The target was a JAB domain-containing protein from the archaeal group Nitrososphaerota. Its site consisted mainly of a short helical stretch and neighbouring loops.

Target sequence: MRRVVFKKDVLVGLLEISRNLHPREAIVLLRGKEVGQDIILEEVLLAPASIYGEGFSGFRLDMLSMDFSLVGVAHSHPSGIPVPSVEDLNNMIGRVLVIVAAPYSGEDCVVAYNSRGERLQVVVESSGG

Starting minibinder, 89 residues: MKEIEKNEDVLKVLDILKDILKDFEVLSARKNPSMDSKEGFLVRIFVRKKKDVSFKDVKKESKEILKKRGYDMEMFPEGDLALFIVEKQ

Folding the sequences together gives this model.
Amino acid sequence: MRRVVFKKDVLVGLLEISRNLHPREAIVLLRGKEVGQDIILEEVLLAPASIYGEGFSGFRLDMLSMDFSLVGVAHSHPSGIPVPSVEDLNNMIGRVLVIVAAPYSGEDCVVAYNSRGERLQVVVESSGG
Amino acid sequence: MKEIEKNEDVLKVLDILKDILKDFEVLSARKNPSMDSKEGFLVRIFVRKKKDVSFKDVKKESKEILKKRGYDMEMFPEGDLALFIVEKQ
């Protein structure tokens, strides 16, 4: 079974970014790696507005070929609906789409989807031992 | 790119679906990575209705046509919009 593994600071960062931008939608890039059937999310990257604007669609495949650690994208949903829109799925970068739904209160507000639009299991990992 | 990626895999899928796609405005067609695909990619085709058609019927017909050519597909309708997700088996 495919799993999306959030490092704790990545999860907390996504929730904070989403809350700070509410009611505006947050769109961020996700850096990480694929290990077996797991996608490990290691960093949140804030992208310049030009990536989300005119140049975004024109460089999607080139970006993936140049940076294999860029594994996905996260969107916040101020509506609280944890389901991607058709536009969210159409504009996916990488292999995972993460939805962070209002009220952004914890891991229960986070859902992940693969590039086929199928829901993935979400796991939160502690960084400490 | 203007909306339709000039890629052999994308153009092939558009050609397979050409009769179905006559009822739609194609807003974009792209090739994307896929973790679960045999070939590591899928084709996304984003469309808007030009006619009052049943997305249930379109999905059924599209699946049948694509299956004969060795493709799986899924479709996500939303209002007058739909996203086709197509990948080779």

The target's helix presented V86, L89 and N90 to the binder's sheet, where F46, F76, L81 and L83 lay against them. The target's loop residues S115 and R116 met binder L42, I85 and E87, while binder M35 and D36 reached target R95 and R2, respectively. All structures and binding effects described here were model predictions, not experimental findings. Each mutant was compared with the parent sequence, meaning the best design up to that point.

For the mutant combining D36E, R44K and E87D, the predicted strength of binding grew. The longer E36 kept the salt bridge to target R2, reached N114 and R116, and hydrogen-bonded to S115. K44 bonded to the target backbone at L89 and M92, where arginine had used L89 and S115, and D87 preserved the pairing with target R116. Binder E78 also gained a backbone bond to target V86. The extra reach at position 36 may have helped, and all three mutations were carried forward.

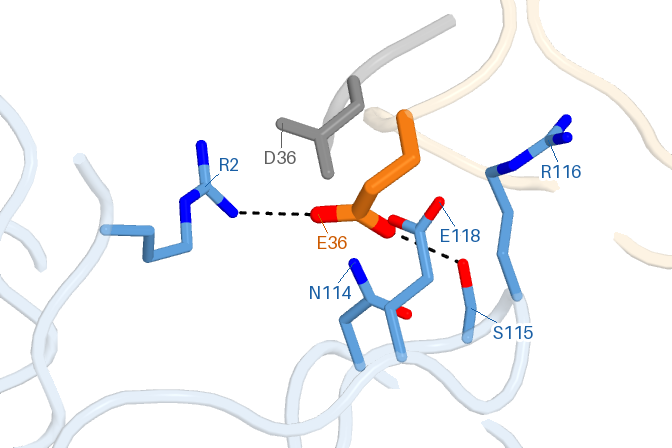
D36E is shown with the old side chain in gray, the new one in orange, and target R2, N114, S115, R116 and E118 in blue. In every panel, a dashed line is a polar contact in that particular model; some don't hold up in repeat predictions, and the text doesn't count them.

With R30K, E74N and P77Y in place, predicted binding rose. K30 retained the hydrogen bond to the backbone of target N90 and also rested against that residue. N74 bonded to the backbone of target R116, whereas glutamate had lacked a steady partner; an amide, unlike a carboxylate, can donate a hydrogen bond. Position 77 still only grazed target V86, and binder L81 lost contact with it. The set entered the parent sequence together.

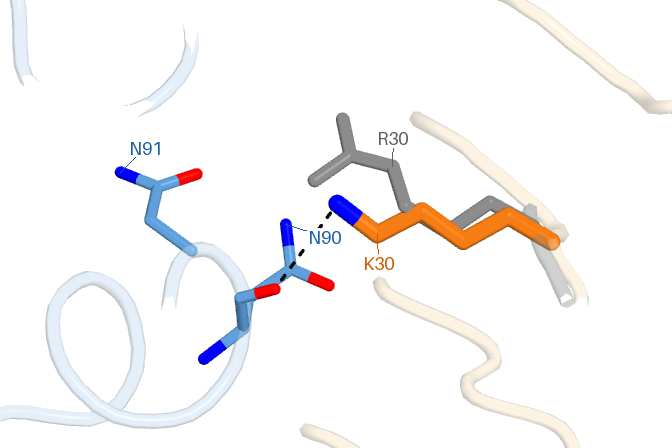
R30K is shown beside target N90 and N91.

According to the prediction, F46K made the binder far worse at holding the target. The phenyl ring had covered target V86, E87 and N90, and the lysine mutant could not be placed reliably. A flexible, charged chain was probably a poor substitute for a broad nonpolar face against this helix.

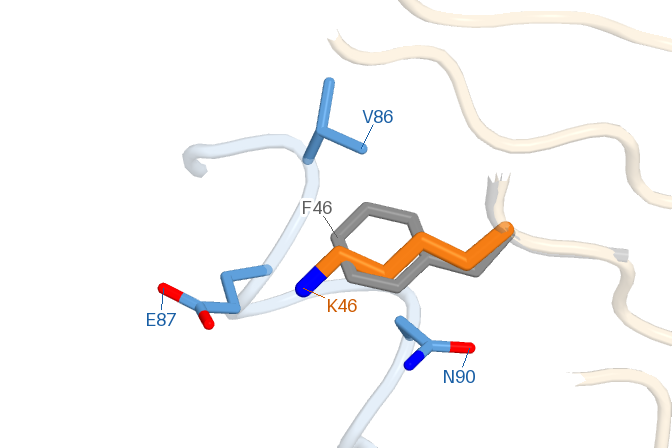
F46K is laid onto the parent's pose, with target V86, E87 and N90.

For the E78D mutant, the computed strength of binding shrank. Glutamate had lain against target S85 and V86 and bonded to the V86 backbone, but aspartate merely brushed V86. Since the charge was unchanged, the shorter reach was the likely cause.

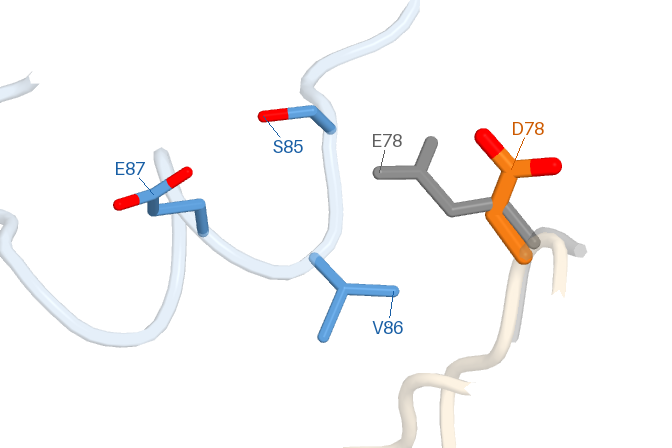
E78D is shown near target S85, V86 and E87.

With S28V, N74S and I85L in place, modelled binding fell sharply. In the parent sequence, S28 had skimmed target N90, N74 had bonded to the backbone of target R116, and I85 had rested on R116. The mutant had no dependable pose, so the effects of removing a hydroxyl, shortening a polar side chain and moving a branch point could not be separated.

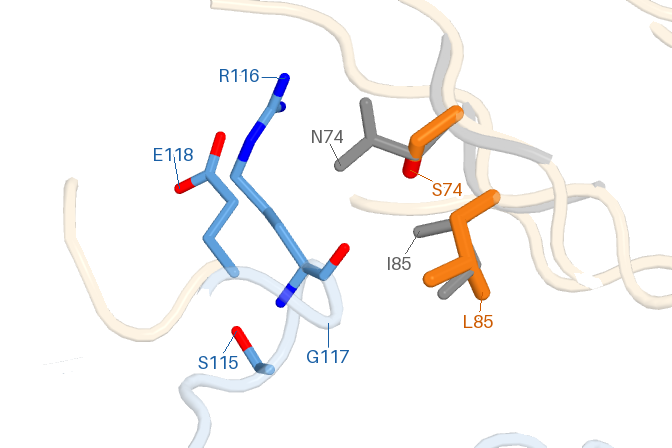
I85L and N74S are laid onto the parent's pose, with target S115, R116, G117 and E118.

Together, M35E, L42A and I85W were predicted to make the binder much worse at holding the target. M35 had touched target R95, L42 had covered target S115 and R116, and I85 had also met R116. No convincing arrangement emerged for the mutant. A new charge, a much smaller side chain or a bulky indole could each have disturbed this packing.

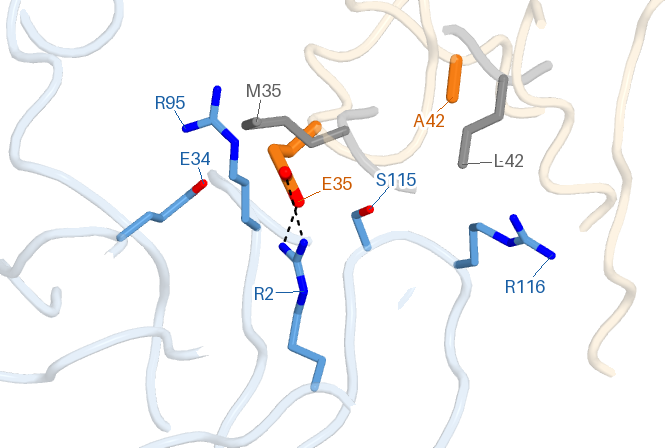
M35E and L42A are shown with target R2, E34, R95, S115 and R116.

For the L42V mutant, the expected strength of binding grew. Valine made only glancing contact with target S115 and R116, but binder P33 now settled against target G94 and R95 and bonded through its backbone to S115. The binder gave up the bond from S34 to target S115, along with the packing of E36 on R116 and K44 on N90. A smaller side chain may have let the neighbouring segment seat differently. V42 joined the parent sequence.

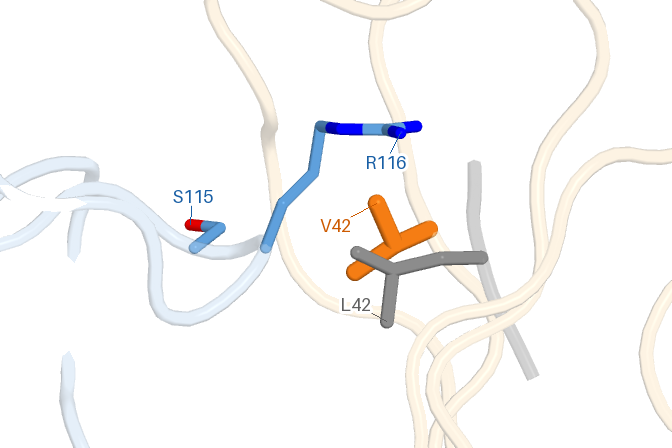
L42V is shown beside target S115 and R116.

With I85V in place, predicted binding fell steeply. Valine lay against target R116 as isoleucine had, so the contacts did not explain the loss. The result suggested that this position was sensitive to the removal of even a single carbon.

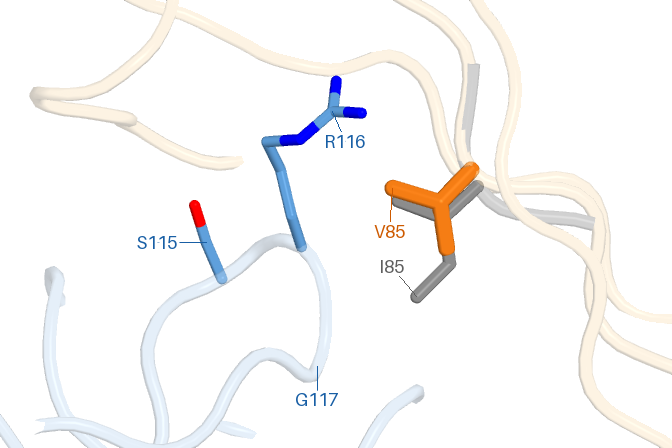
I85V is shown with target S115, R116 and G117.

According to the prediction, F41Y left the binder far less able to hold the target. Neither ring contacted the target steadily. However, binder P33 lost its contacts with target G94, R95 and S115, and binder S34 regained its bond to S115. The added hydroxyl seemed to act indirectly, undoing the arrangement that had accompanied L42V.

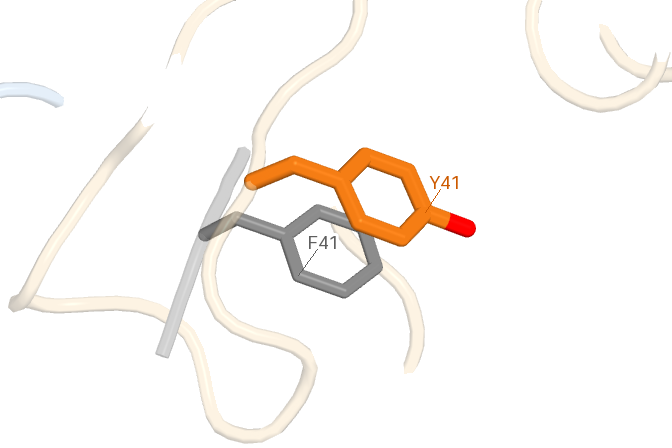
F41Y is shown with no target residue close enough to draw.

For the mutant carrying E39S, K44Q and Y77P, computed binding weakened greatly. K44 had bonded to the target backbone at L89 and S115, while E39 had no steady partner and Y77 only skirted target V86. Loss of the lysine's ammonium group, well suited to backbone carbonyls, was a plausible cause, but the mutant's pose was uncertain and K44Q was not tested alone.

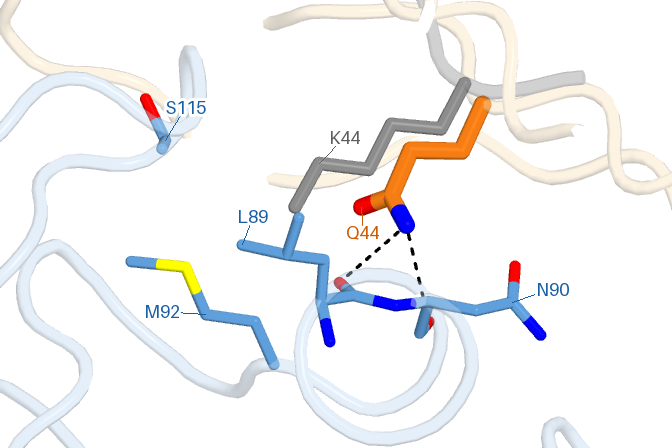
K44Q is shown with target L89, N90, M92 and S115.

With F76H, A82Q and L83V in place, modelled binding dropped far below that of the parent sequence. F76 had covered target L89 and G117, L83 had covered target L89 and N90, and A82 had scarcely reached target V86. The mutant found no reliable position, perhaps because smaller or more polar side chains left the target's leucine poorly covered.

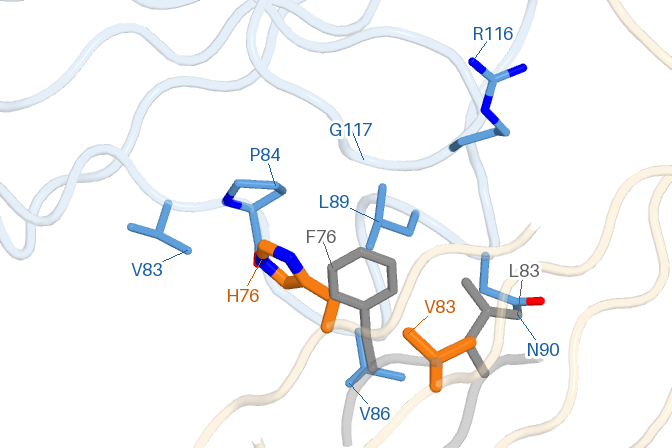
F76H and L83V are shown with target V83, P84, V86, L89, N90, R116 and G117.

F76M, A82E and L83R were predicted to make the binder far worse at holding the target. Again no trustworthy pose was obtained. Methionine removed the ring beside target L89, and arginine put a charge where leucine had packed. Both mutants at these positions were consistent with a need for well-fitted nonpolar side chains, although neither isolated a mutation.

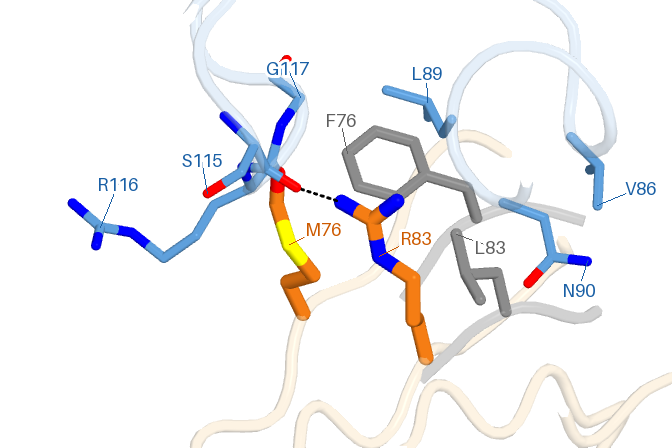
L83R and F76M are shown with target V86, L89, N90, S115, R116 and G117.

For the E36D mutant, the predicted strength of binding shrank. Aspartate kept the salt bridge to target R2 and a hydrogen bond to N114, but leaned on R2 instead of N114, and binder P33 lost touch with target G94. This reversion isolated one of the earlier mutations and suggested that glutamate's length mattered in addition to its charge.

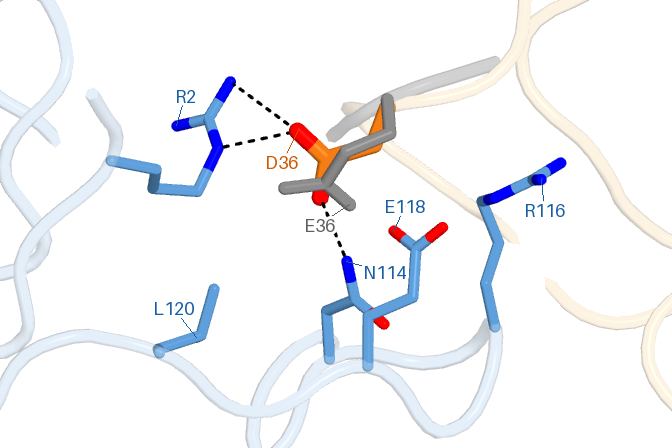
E36D is shown with target R2, N114, R116, E118 and L120.

With K59E and E61R in place, computed binding rose. Both positions lay in the binder's second helix and had no steady target partner before or after, so direct contacts did not account for the gain. Both charge reversals were kept in the parent sequence.

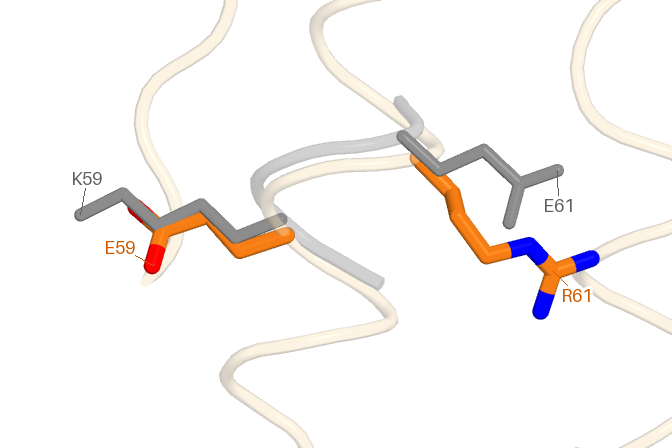
K59E and E61R are shown with no target residue near enough to draw.

According to the prediction, K6Q, S37A and G79E made the binder about as good at holding the target as before. Of these loop residues, only S37 had brushed the target, at R116. Alanine lost that touch while binder F76 gained contact with R116, and the parent sequence was retained.

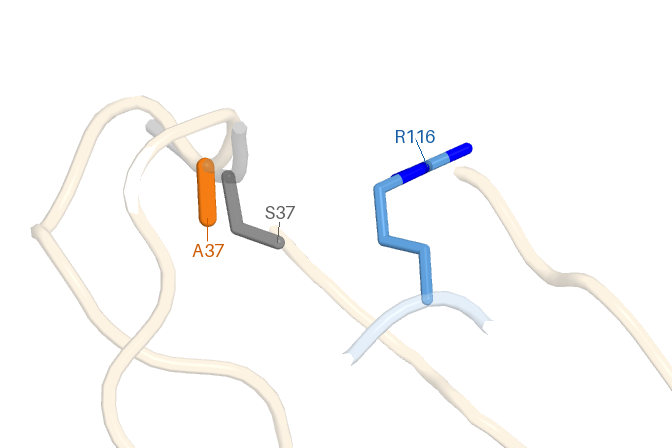
S37A is shown with target R116.

For the mutant with D9L and V13P, the modelled strength of binding persisted. Both positions belonged to the binder's first helix and engaged no target residue steadily in either form. Proline usually strains a helix, so the level result was no assurance about folding. Neither mutation was adopted.

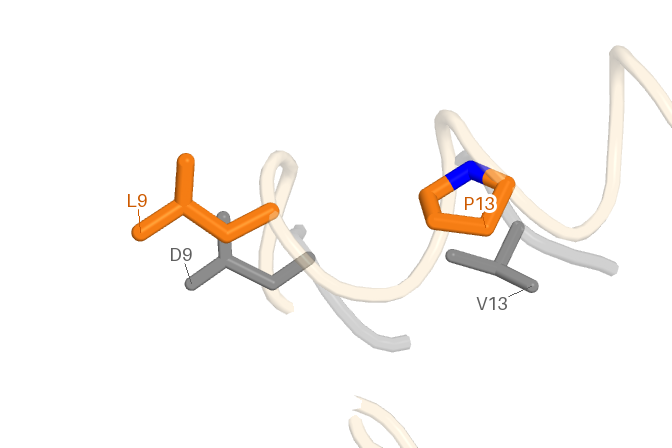
D9L and V13P are shown with no target residue in drawing range.

With S37A and L81E in place, predicted binding stayed about level. Position 37 still grazed target R116, and binder E36 and F76 gained contacts with target N114 and R116, respectively. L81 had already lost its hold on target V86, which may explain why a charge was tolerated there. The parent sequence was unchanged.

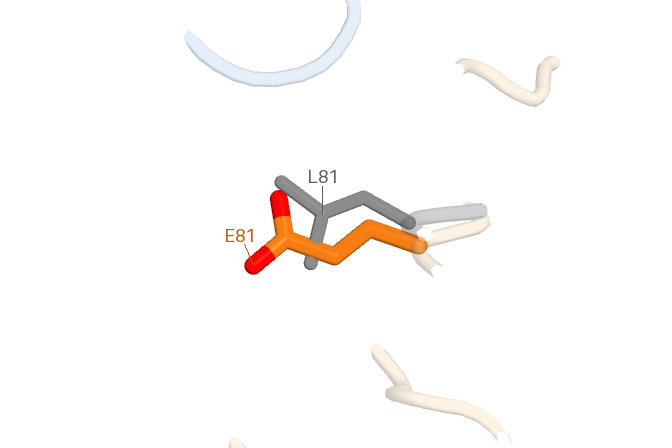
L81E is shown with no target residue close enough to draw.

S28G and K44L were predicted to leave the binder much worse at holding the target. They removed the hydroxyl that had bonded to target N90 and the ammonium group that had bonded to the target backbone at L89 and S115. Neither replacement side chain could supply such bonds, a likely reason that the mutant could not be positioned with confidence.

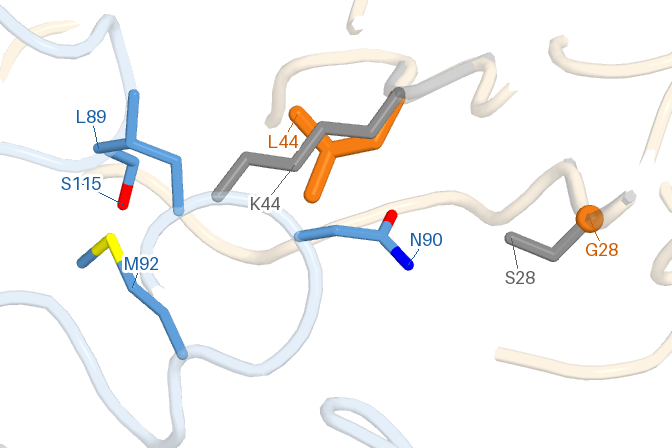
K44L and S28G are laid onto the parent's pose, with target L89, N90, M92 and S115.

For the mutant with D87E and K88P, the expected strength of binding shrank. E87 kept the salt bridge to target R116 and added packing against it, while position 88 remained without a steady partner. The backbone of binder E36 gained a bond to target R116, but binder K44 lost its bond to target S115. That loss, or proline's constraint on the chain, may have outweighed the new contacts.

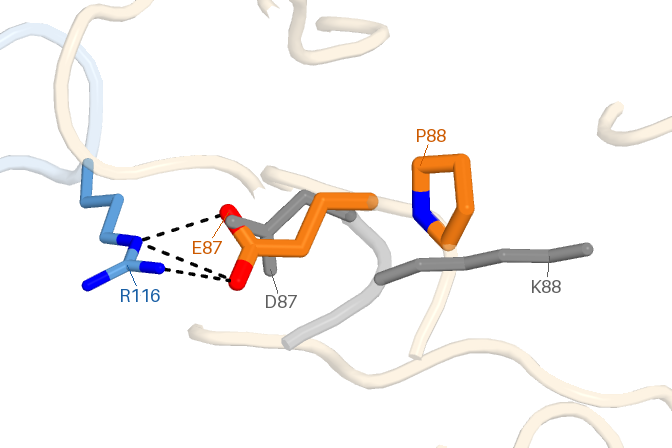
D87E and K88P are shown with target R116.

The best design was therefore the parent sequence carrying R30K, D36E, L42V, R44K, K59E, E61R, E74N, P77Y and E87D. It was predicted to bind far better than the starting minibinder, and its interface was modelled with confidence.

Final sequence: MKEIEKNEDVLKVLDILKDILKDFEVLSAKKNPSMESKEGFVVKIFVRKKKDVSFKDVEKRSKEILKKRGYDMNMFYEGDLALFIVDKQ

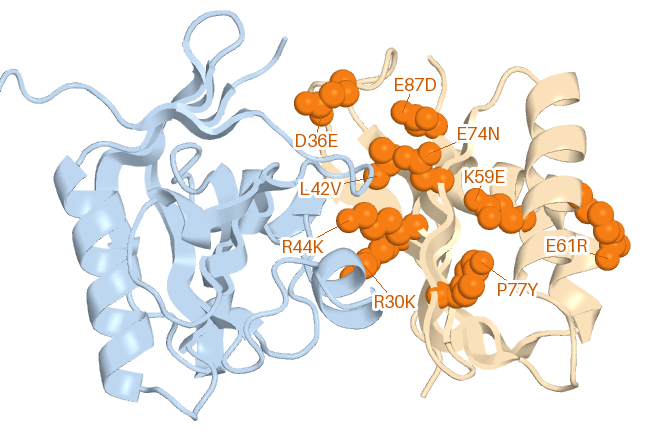
The final complex is shown with the target in pale blue, the binder in pale orange, and the side chains that differ from the start as orange spheres.

The predictions favored a binder with a nonpolar centre and a polar rim. At the centre, aromatic F46 and F76 and aliphatic L83 covered target V86, L89 and N90. Around them, S28 bonded to target N90, and the donors K30, K44 and N74 engaged the target backbone. Apart from F46, these residues were changed only in combinations, so their individual importance remained inferred. Target R116 was best served by isoleucine at binder position 85, with aspartate at 87 providing a salt bridge. Glutamate was preferred to aspartate at binder positions 36 and 78, apparently for its reach, and valine to leucine at 42, with binder P33 and M35 resting against target R95.

The predictions argued against lysine at binder position 46, shorter side chains at 36, 78 or 85, and tyrosine at 41, even though that position had no steady target contact. They also disfavored combinations that replaced F76 and L83 or removed the positive charge at 44. Changes at peripheral positions such as 6, 37, 79 and 81 were tolerated in the combinations tried, but brought no predicted gain in binding.